The target was a TlpA family protein disulfide reductase from a Chitinophagaceae bacterium.

Target sequence: MGNPVSLADFKGKYVLLDFWASWCVPCRAENPNIVKAFRTYKDKGFTVLGVALERPDDKQLWMDAIHKDQLTWTQVSDFKFWNNDVAKLYGIAAVPQNFLIDPNGKIIEKNIKGEELEKMLTELFVN

Starting nanobody, numbered sequentially along the chain: EVQLVESGGGLVQPGGSLRLSCAASGSTFSIPQMAWYRQAPGKGRELVAGIDTDRTTIYADSVKGRFTISRDNAKNTLYLQMNSLRPEDTAVYYCAFYSLEPTPSGPSEYWGQGTLVTVSS

Predicted starting complex, target first:
């Protein structure tokens, strides 16, 4: 069992680990919902980590997508497309996929989108 | 295997229209999403528009309101209707698709050879 090393940087926060790509149409369509969630809860112990499955030559396309979709949270890519090391570690075989990770690093939900994402975060952060 | 063939390019005056087509071969092939990219001489490739099986669409800001992407699943064909064309739209246009769930034995992306669009008076 491999534990993700990158998540140690986010201890103490809820993290949406978001696997996406600039070429992934349904990922791009969901991005506004994630932006809303981030803006609403970033000061309440919530953040997002974007892991993009980009091709080796697509750095500019990736950066264009981040700017257009206003993805102002931590974004990483190793530019290995479907051989992305983080995606392999988490067993990602499709995009979009995500994991909601609690402050102790435990995965507590997966593949939450749209209204379900908003509902979950409201339950976690609003009394 | 999947082959993508673009057509519909050509020379057109500013303000004119063109309709690009991209035919995918394979009678039982399911195409999860498709996109148009373009590349002007001496520039990097850029996304123009994308569409998935649910007909969710995305567009580059530079073409929004002027270009319309669509697909005909029965014909395995992708279209790009380009209206109000400008000299800045001059480029080779490529259709592409990406698997959203690749298999270990299959390619995860396919590209056409491109079709040239020239917008000039």
């Amino acid at each position: 069992m491999g534990n993700p090393v990158s998540l140690a940087d986010f201890k103490g926060k809820y993290v949406l680990l978001d696997f996406w790509a600039s070429w992934c149409v349904p990922c791009r369509a969901e991005n506004p919902n994630i932006v809303k969630a981030f803006r609403t809860y970033k000061d309440k112990g919530f953040t997002v980590l974007g892991v993009a499955l980009e091709r080796p030559d697509d750095k500019q396309l990736w950066m264009d997508a981040i700017h257009k979709d206003q993805l102002t949270w931590t974004q990483v890519s190793d530019f290995k497309f479907w051989n992305n090391d983080v995606a392999k570690l988490y067993g990602i075989a499709a995009v979009p996929q995500n994991f909601l990770i609690d402050p102790n690093g435990k995965i507590i939900e997966k593949n939450i989108k749209g209204e379900e994402l908003e509902k979950m975060l409201t339950e976690l952060f609003v009394n | 295997e999947v082959q993508l063939v673009e057509s519909g390019g050509g020379l057109v005056q500013p303000g004119g229209s063109l309709r690009l087509s991209c035919a995918a071969s394979g009678s039982t092939f399911s195409i999860p999403q498709m996109a148009w990219y373009r590349q002007a001489p001496g520039k990097g490739r850029e996304l123009v528009a994308g569409i998935d099986t649910d007909r969710t669409t995305i567009y580059a800001d530079s073409v929004k309101g002027r270009f319309t992407i669509s697909r005909d699943n029965a014909k395995n064909t992708l279209y790009l209707q380009m209206n109000s064309l400008r000299p800045e739209d001059t480029a080779v246009y490529y259709c592409a698709f990406y698997s959203l769930e690749p298999t270990p034995s299959g390619p995860s992306e396919y590209w056409g050879q491109g079709t040239l669009v020239t917008v000039s008076s």

All structures and binding effects described here were predicted by computation, and none was measured experimentally.

In round 1, the binder mutation p.Tyr98His in CDR3 was predicted to be advantageous. Tyrosine had rested against target Trp23 and Phe81. Histidine kept the Trp23 contact and exchanged Phe81 for a hydrogen bond to target Arg55, suggesting that a smaller, polar ring suited this aromatic patch with a charged edge. Elsewhere, binder Ile58 reached target Ala29, while binder Asp52 loosened from target Val25. This variant became the reference, the design on which further mutations were made and judged.

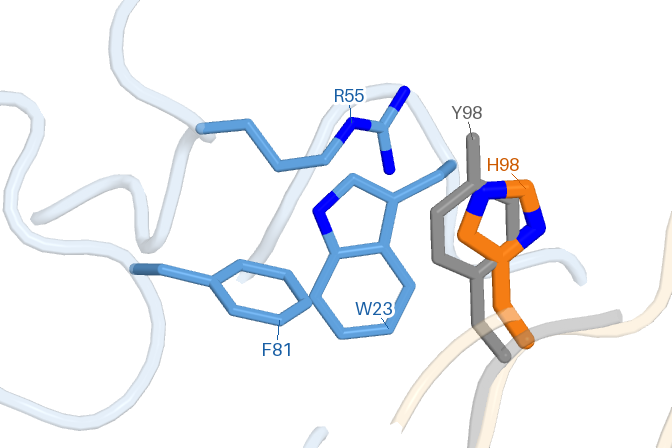
The p.Tyr98His site, with the old side chain in gray, the new one in orange, and target Trp23, Arg55 and Phe81 in blue. The close-ups each come from a single predicted structure, whose polar contacts are dashed; a bond that most other predictions lack is treated as absent in the text.

Round 2 paired p.Gly50Ser in CDR2 with p.Glu101Gln in CDR3, and predicted affinity was much lower. Position 50 still only grazed target Val25, and position 101 still lay against target Ala94. The binder gained packing elsewhere with target Val25 and Phe81 but lost some with Ala29 and Lys68. These mixed shifts did not explain so large a drop.

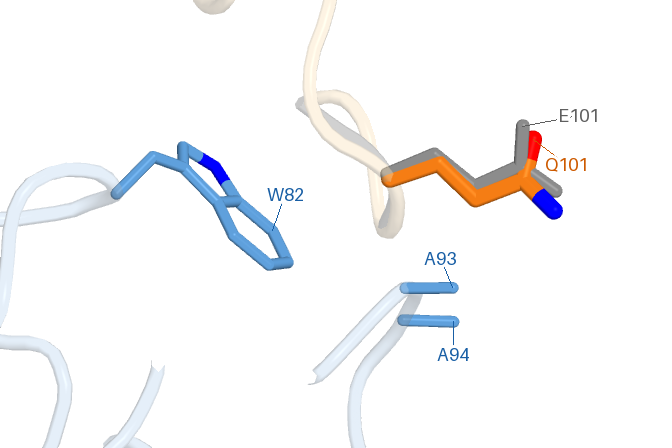
The p.Glu101Gln mutation beside target Trp82, Ala93 and Ala94.

In round 3, p.Gln33Gly in CDR1 and p.Asp52Ala in CDR2 were together predicted to be severely damaging. Binder Gln33 had hydrogen-bonded to the backbone of target Trp23 and Val25 and packed against Cys24 and Val25, whereas binder Asp52 had only brushed the target. The variant could not be placed reliably. Glycine has no side chain to make those hydrogen bonds, a plausible cause, although the two mutations were not separated.

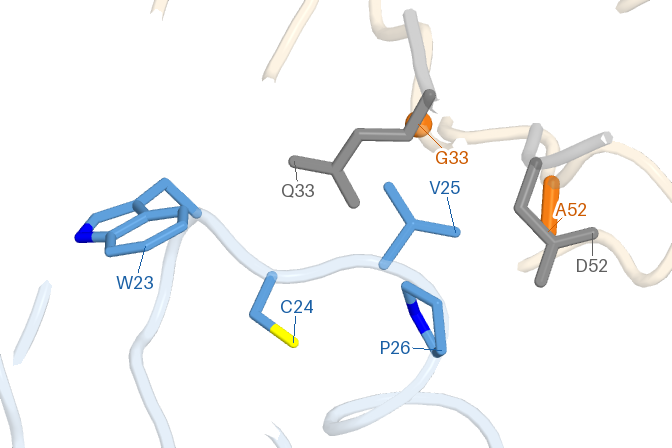
Mutations p.Gln33Gly and p.Asp52Ala with target Trp23, Cys24, Val25 and Pro26.

Round 4 combined p.Asp52Ser and p.Tyr59Asn in CDR2 with p.Leu100Asn and p.Pro102Ile in CDR3, giving far lower predicted affinity. No dependable binding geometry emerged. In the reference, binder Leu100 had covered target Cys24 and Pro26 and shared a backbone hydrogen bond with Val95, while binder Pro102 had met target Trp82 and Ala93. The two CDR2 residues had been marginal contacts. Putting polar asparagine on a nonpolar patch may have been costly, but any of the four could have contributed.

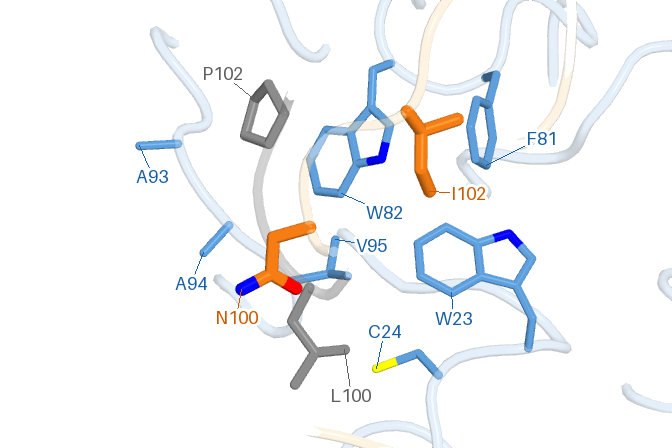
Mutations p.Leu100Asn and p.Pro102Ile, overlaid on the reference pose, near target Cys24, Trp82, Ala93 and Val95.

Round 5 tested p.Gly50Trp alone, which was predicted to be highly damaging. The CDR2 glycine had sat just within reach of target Val25, and with tryptophan there was no trustworthy model of the complex. The bulky ring probably had no room. A residue that makes little contact can still matter by being small.

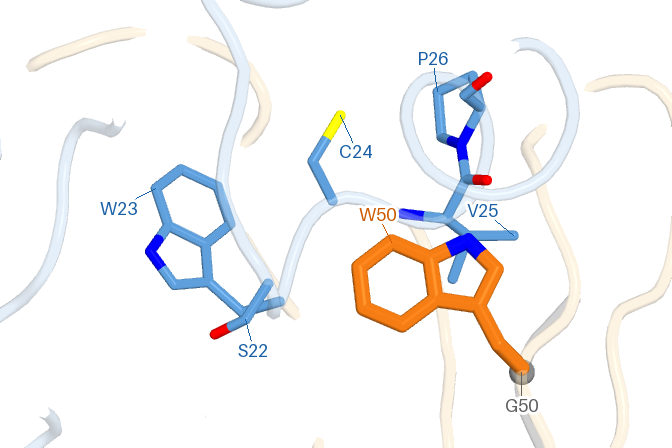
The p.Gly50Trp mutation, overlaid on the reference pose, beside target residues Ser22 through Pro26.

With p.Pro102Arg and p.Ser105Gly, both in CDR3, predicted affinity in round 6 was higher. Arginine preserved proline's packing against target Trp82 and Ala93 and added hydrogen bonds to Asn83 and the Trp82 backbone. Its main chain, which has the amide hydrogen that proline lacks, also bonded to the backbone of target Ala93. Position 105 made no lasting contact in either form, and binder Ile58 lost target Ala29. The new bonds were the likeliest explanation, though an effect of glycine on the loop could not be excluded. Both mutations entered the reference.

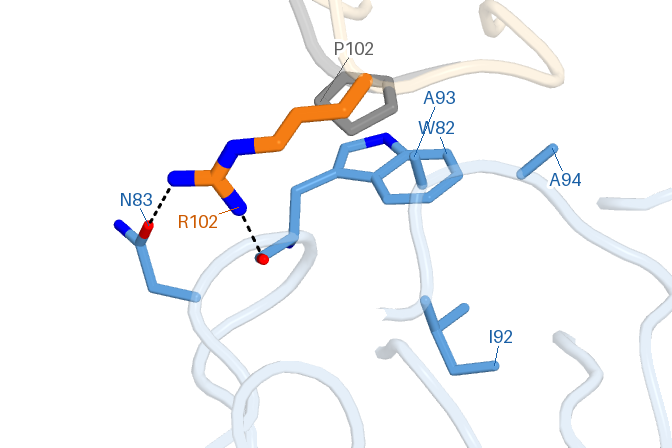
The p.Pro102Arg mutation among target Trp82, Asn83, Ile92, Ala93 and Ala94.

Round 7 introduced p.Thr56Phe in CDR2 and p.Glu101Gln in CDR3, a pair predicted to be tolerated, with affinity essentially unchanged. Threonine had skimmed target Val25 and Ala29, whereas phenylalanine lay against Arg28 and Ala29. Binder Asp52 gained target Pro26, but binder Ile58 lost target Val25 and binder Lys64 approached the like-charged target Lys68, so gains and costs may have cancelled. Position 101 stayed peripheral, hinting that p.Gly50Ser had been the greater problem in round 2. Neither mutation was kept.

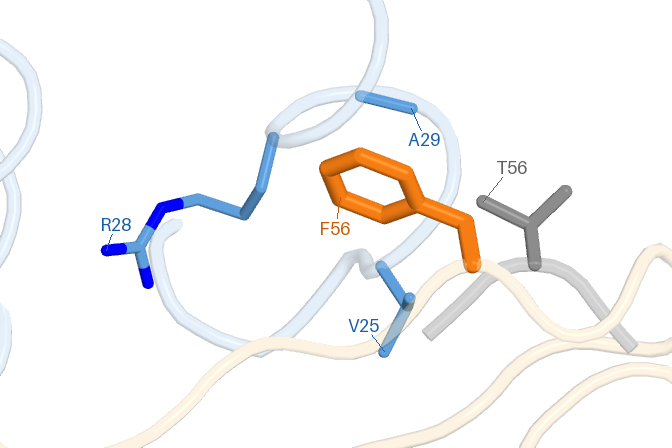
The p.Thr56Phe mutation next to target Val25, Arg28 and Ala29.

For the CDR2 mutations p.Asp52Asn and p.Tyr59Ile in round 8, predicted affinity was lower. Position 52 lost its charge and shifted its packing from target Val25 to Pro26, while position 59 remained at the fringe of target Lys68. Such modest differences offered no clear cause.

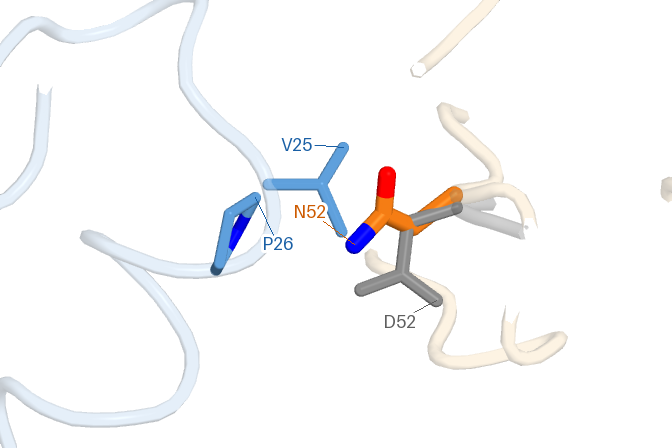
The p.Asp52Asn mutation with target Val25 and Pro26.

Round 9 brought together p.Ile31Leu in CDR1, p.Thr56His and p.Ile58Val in CDR2, and p.Ser108Tyr in CDR3, and the set was predicted to be advantageous. Serine had contacted only target Phe81, but tyrosine spanned both Phe81 and Trp82, as a broad ring can on an aromatic surface. Histidine settled against target Ala29, which threonine had merely skimmed, and the shorter valine kept target Arg28 while releasing Val25. Position 31 had no persistent contact before or after, and binder Gln33 lost its packing with target Cys24. Wider coverage by the two rings may have driven the gain, but no mutation was isolated. All four passed into the reference.

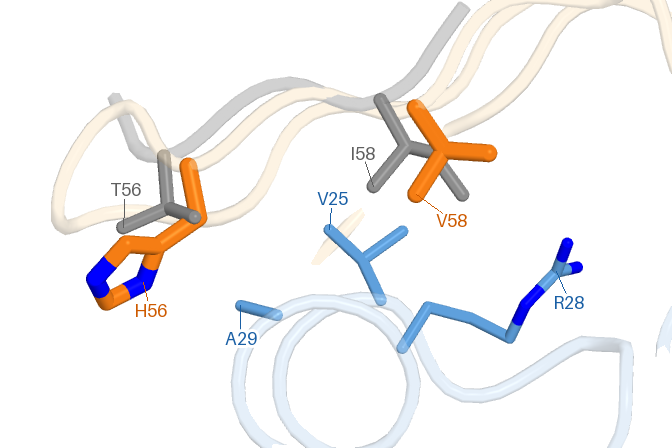
Mutations p.Ile58Val and p.Thr56His alongside target Val25, Arg28 and Ala29.

In round 10, p.Gly50Asp, p.Ile51Met and p.Asp52Asn in CDR2, with p.Leu100Met in CDR3, left predicted affinity much lower. Binder Gly50 and Ile51 had bordered target Val25, Asp52 had leaned on target Val25 and Pro26, and Leu100 had covered target Cys24 and Pro26. The variant's placement was too uncertain to show new contacts. A charged side chain at the apparently cramped position 50 was one suspect among several.

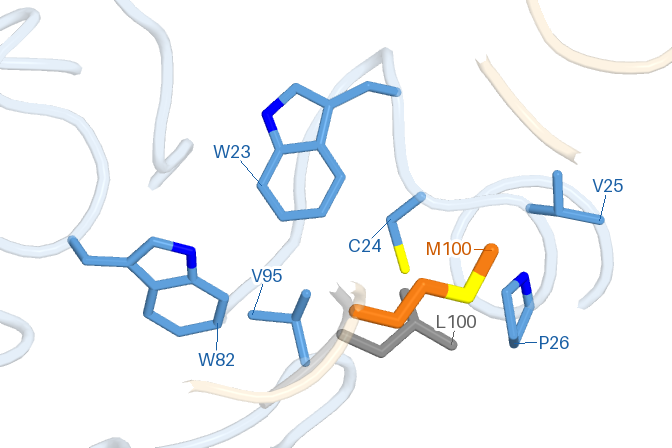
The p.Leu100Met mutation near target Trp23, Cys24, Val25, Pro26, Trp82 and Val95.

The single CDR3 mutation of round 11, p.Leu100Phe, was predicted to be strongly damaging. Phenylalanine retained the backbone hydrogen bond to target Val95 and the contact with Pro26, but packed against Val95 in place of Cys24. Binder Arg45 also came near the like-charged target Arg55. Since both side chains are hydrophobic, the site seemed to select for shape, with branched leucine fitting where a flat ring did not.

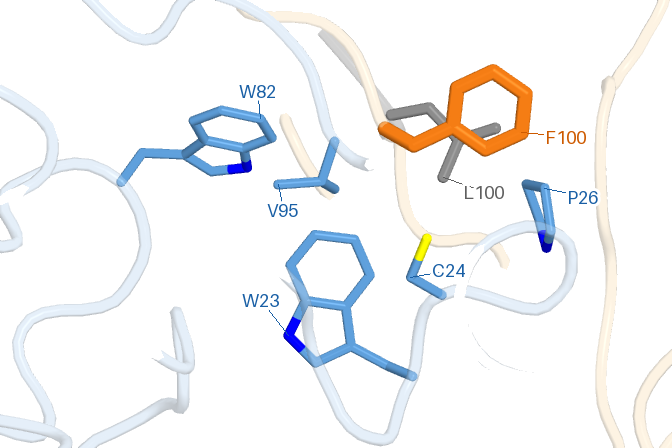
The p.Leu100Phe mutation amid target Trp23, Cys24, Pro26, Trp82 and Val95.

Round 12 made p.Asp52Pro in CDR2 and p.Arg102Gln in CDR3, and predicted affinity was far lower. No convincing complex was obtained. Glutamine may have been unable to reproduce arginine's hydrogen bonds to target Trp82 and Asn83, or proline may have distorted the loop that held aspartate against target Val25 and Pro26. The pair did not distinguish these possibilities.

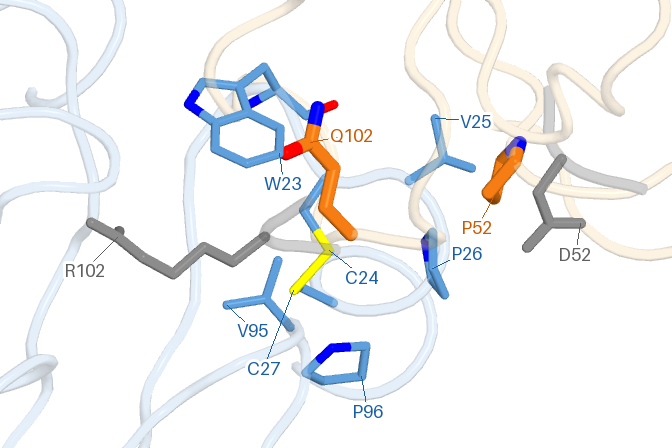
Mutations p.Arg102Gln and p.Asp52Pro, overlaid on the reference pose, with target Trp23 through Cys27, Val95 and Pro96.

In round 13, p.His98Ser in CDR3 was predicted to be very damaging. In the reference as it then stood, histidine lay against both target Trp23 and Phe81, while the serine variant had no reliable pose. Tyrosine and histidine had each supported a complex, so serine was probably too small to engage these aromatic side chains.

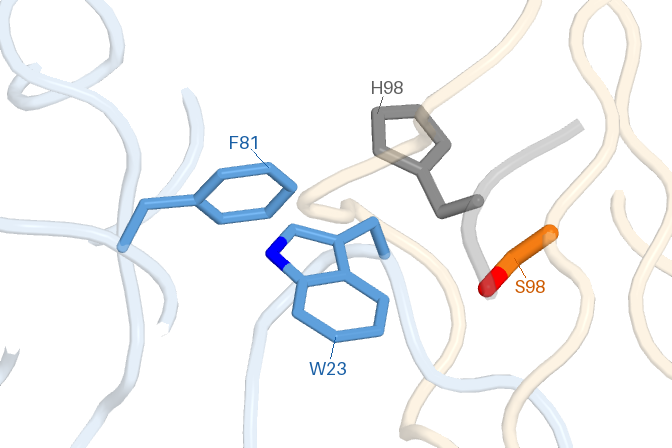
The p.His98Ser mutation, overlaid on the reference pose, beside target Trp23 and Phe81.

Round 14 joined p.Asp52Glu in CDR2 to p.Ser99Thr, p.Leu100His and p.Tyr108Ile in CDR3, with sharply lower predicted affinity. The new contacts could not be established. Histidine put a polar ring where leucine had met target Cys24 and Pro26, and isoleucine removed the ring facing target Phe81 and Trp82. Either could have hurt, as could the more conservative changes at position 52, beside target Val25 and Pro26, and at the peripheral position 99.

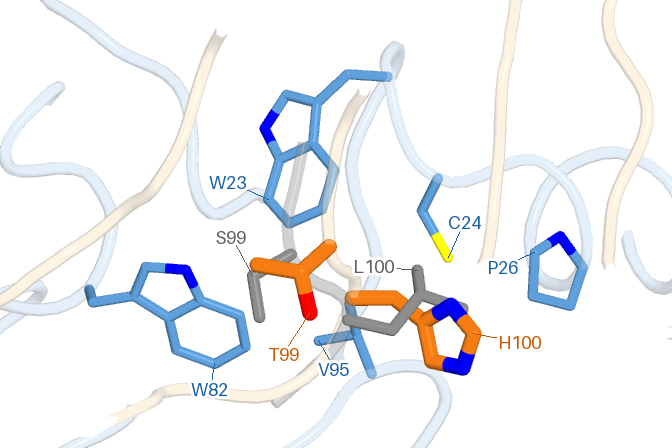
Mutations p.Leu100His and p.Ser99Thr with target Trp23, Cys24, Pro26, Trp82 and Val95.

In round 15, the CDR2 reversion p.His56Thr and the CDR3 mutation p.Leu100Ser were jointly predicted to be damaging. Serine maintained the backbone hydrogen bond to target Val95 but gave up leucine's packing with Cys24 and Pro26, and threonine hardly reached target Ala29. Binder Gln33 also lost its hydrogen bond to target Trp23 and its packing with Val25. The smaller side chains apparently left the interface looser, despite the surviving backbone bond.

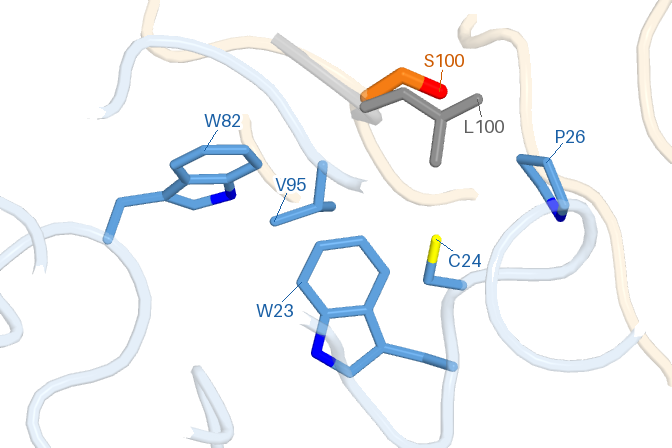
The p.Leu100Ser mutation near target Trp23, Cys24, Pro26, Trp82 and Val95.

After p.Gln33Trp in CDR1, the mutation of round 16, predicted affinity was much lower. Tryptophan lay against target Val25 and Pro26, but glutamine's hydrogen bonds to the Trp23 and Val25 backbone were gone. Binder Tyr37, Asp52 and His56 lost target Leu61, Val25 and Ala29, respectively, although binder Val58 picked up Ala29. The ring seemed both to remove a polar anchor and to unsettle its neighbors.

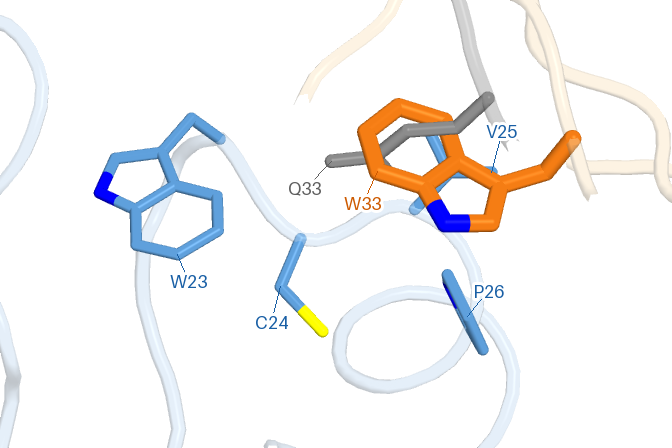
The p.Gln33Trp mutation beside target Trp23, Cys24, Val25 and Pro26.

The best design overall was the reference from round 9, carrying p.Ile31Leu, p.Thr56His, p.Ile58Val, p.Tyr98His, p.Pro102Arg, p.Ser105Gly and p.Ser108Tyr. Its predicted affinity was far higher than that of the starting nanobody, and its interface was modelled with confidence.

Final sequence: EVQLVESGGGLVQPGGSLRLSCAASGSTFSLPQMAWYRQAPGKGRELVAGIDTDRHTVYADSVKGRFTISRDNAKNTLYLQMNSLRPEDTAVYYCAFHSLERTPGGPYEYWGQGTLVTVSS

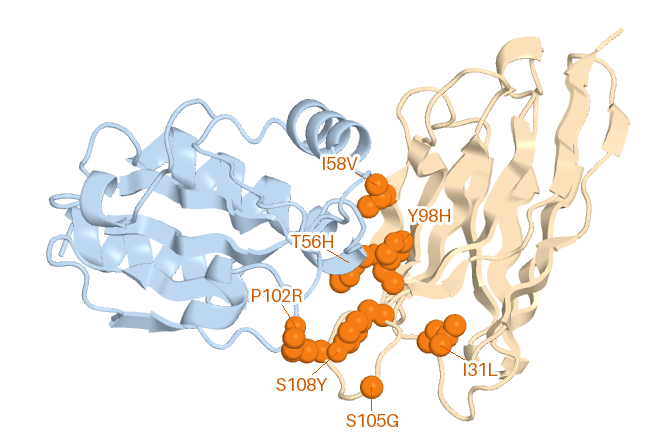
The whole final complex, with the target in pale blue, the binder in pale orange, and side chains that differ from the start as orange spheres.

The predictions favored a binder that fitted closely around target Trp23 through Pro26 while covering target Phe81 and Trp82. On the binder, this meant glutamine at position 33 to hydrogen-bond with the target backbone, a compact ring such as histidine at 98, and leucine at 100 against target Cys24 and Pro26. Evidence from combined mutations also supported arginine at 102, bonding to target Trp82, Asn83 and Ala93, tyrosine at 108 on the aromatic patch, and histidine at 56 with valine at 58 along target Ala29 and Arg28. Binder Tyr37 against target Leu61, and the salt bridges from binder Asp61 and Glu109 to target Lys68 and Arg55, completed the modelled interface, though these residues were never varied.

The clearest things to avoid, by these predictions, were tryptophan at binder position 33 or 50, phenylalanine at 100 and serine at 98. Every variant that replaced binder Gly50, Asp52 or Leu100 fared worse, so keeping all three was the favored course, with the caution that Asp52 was never changed alone.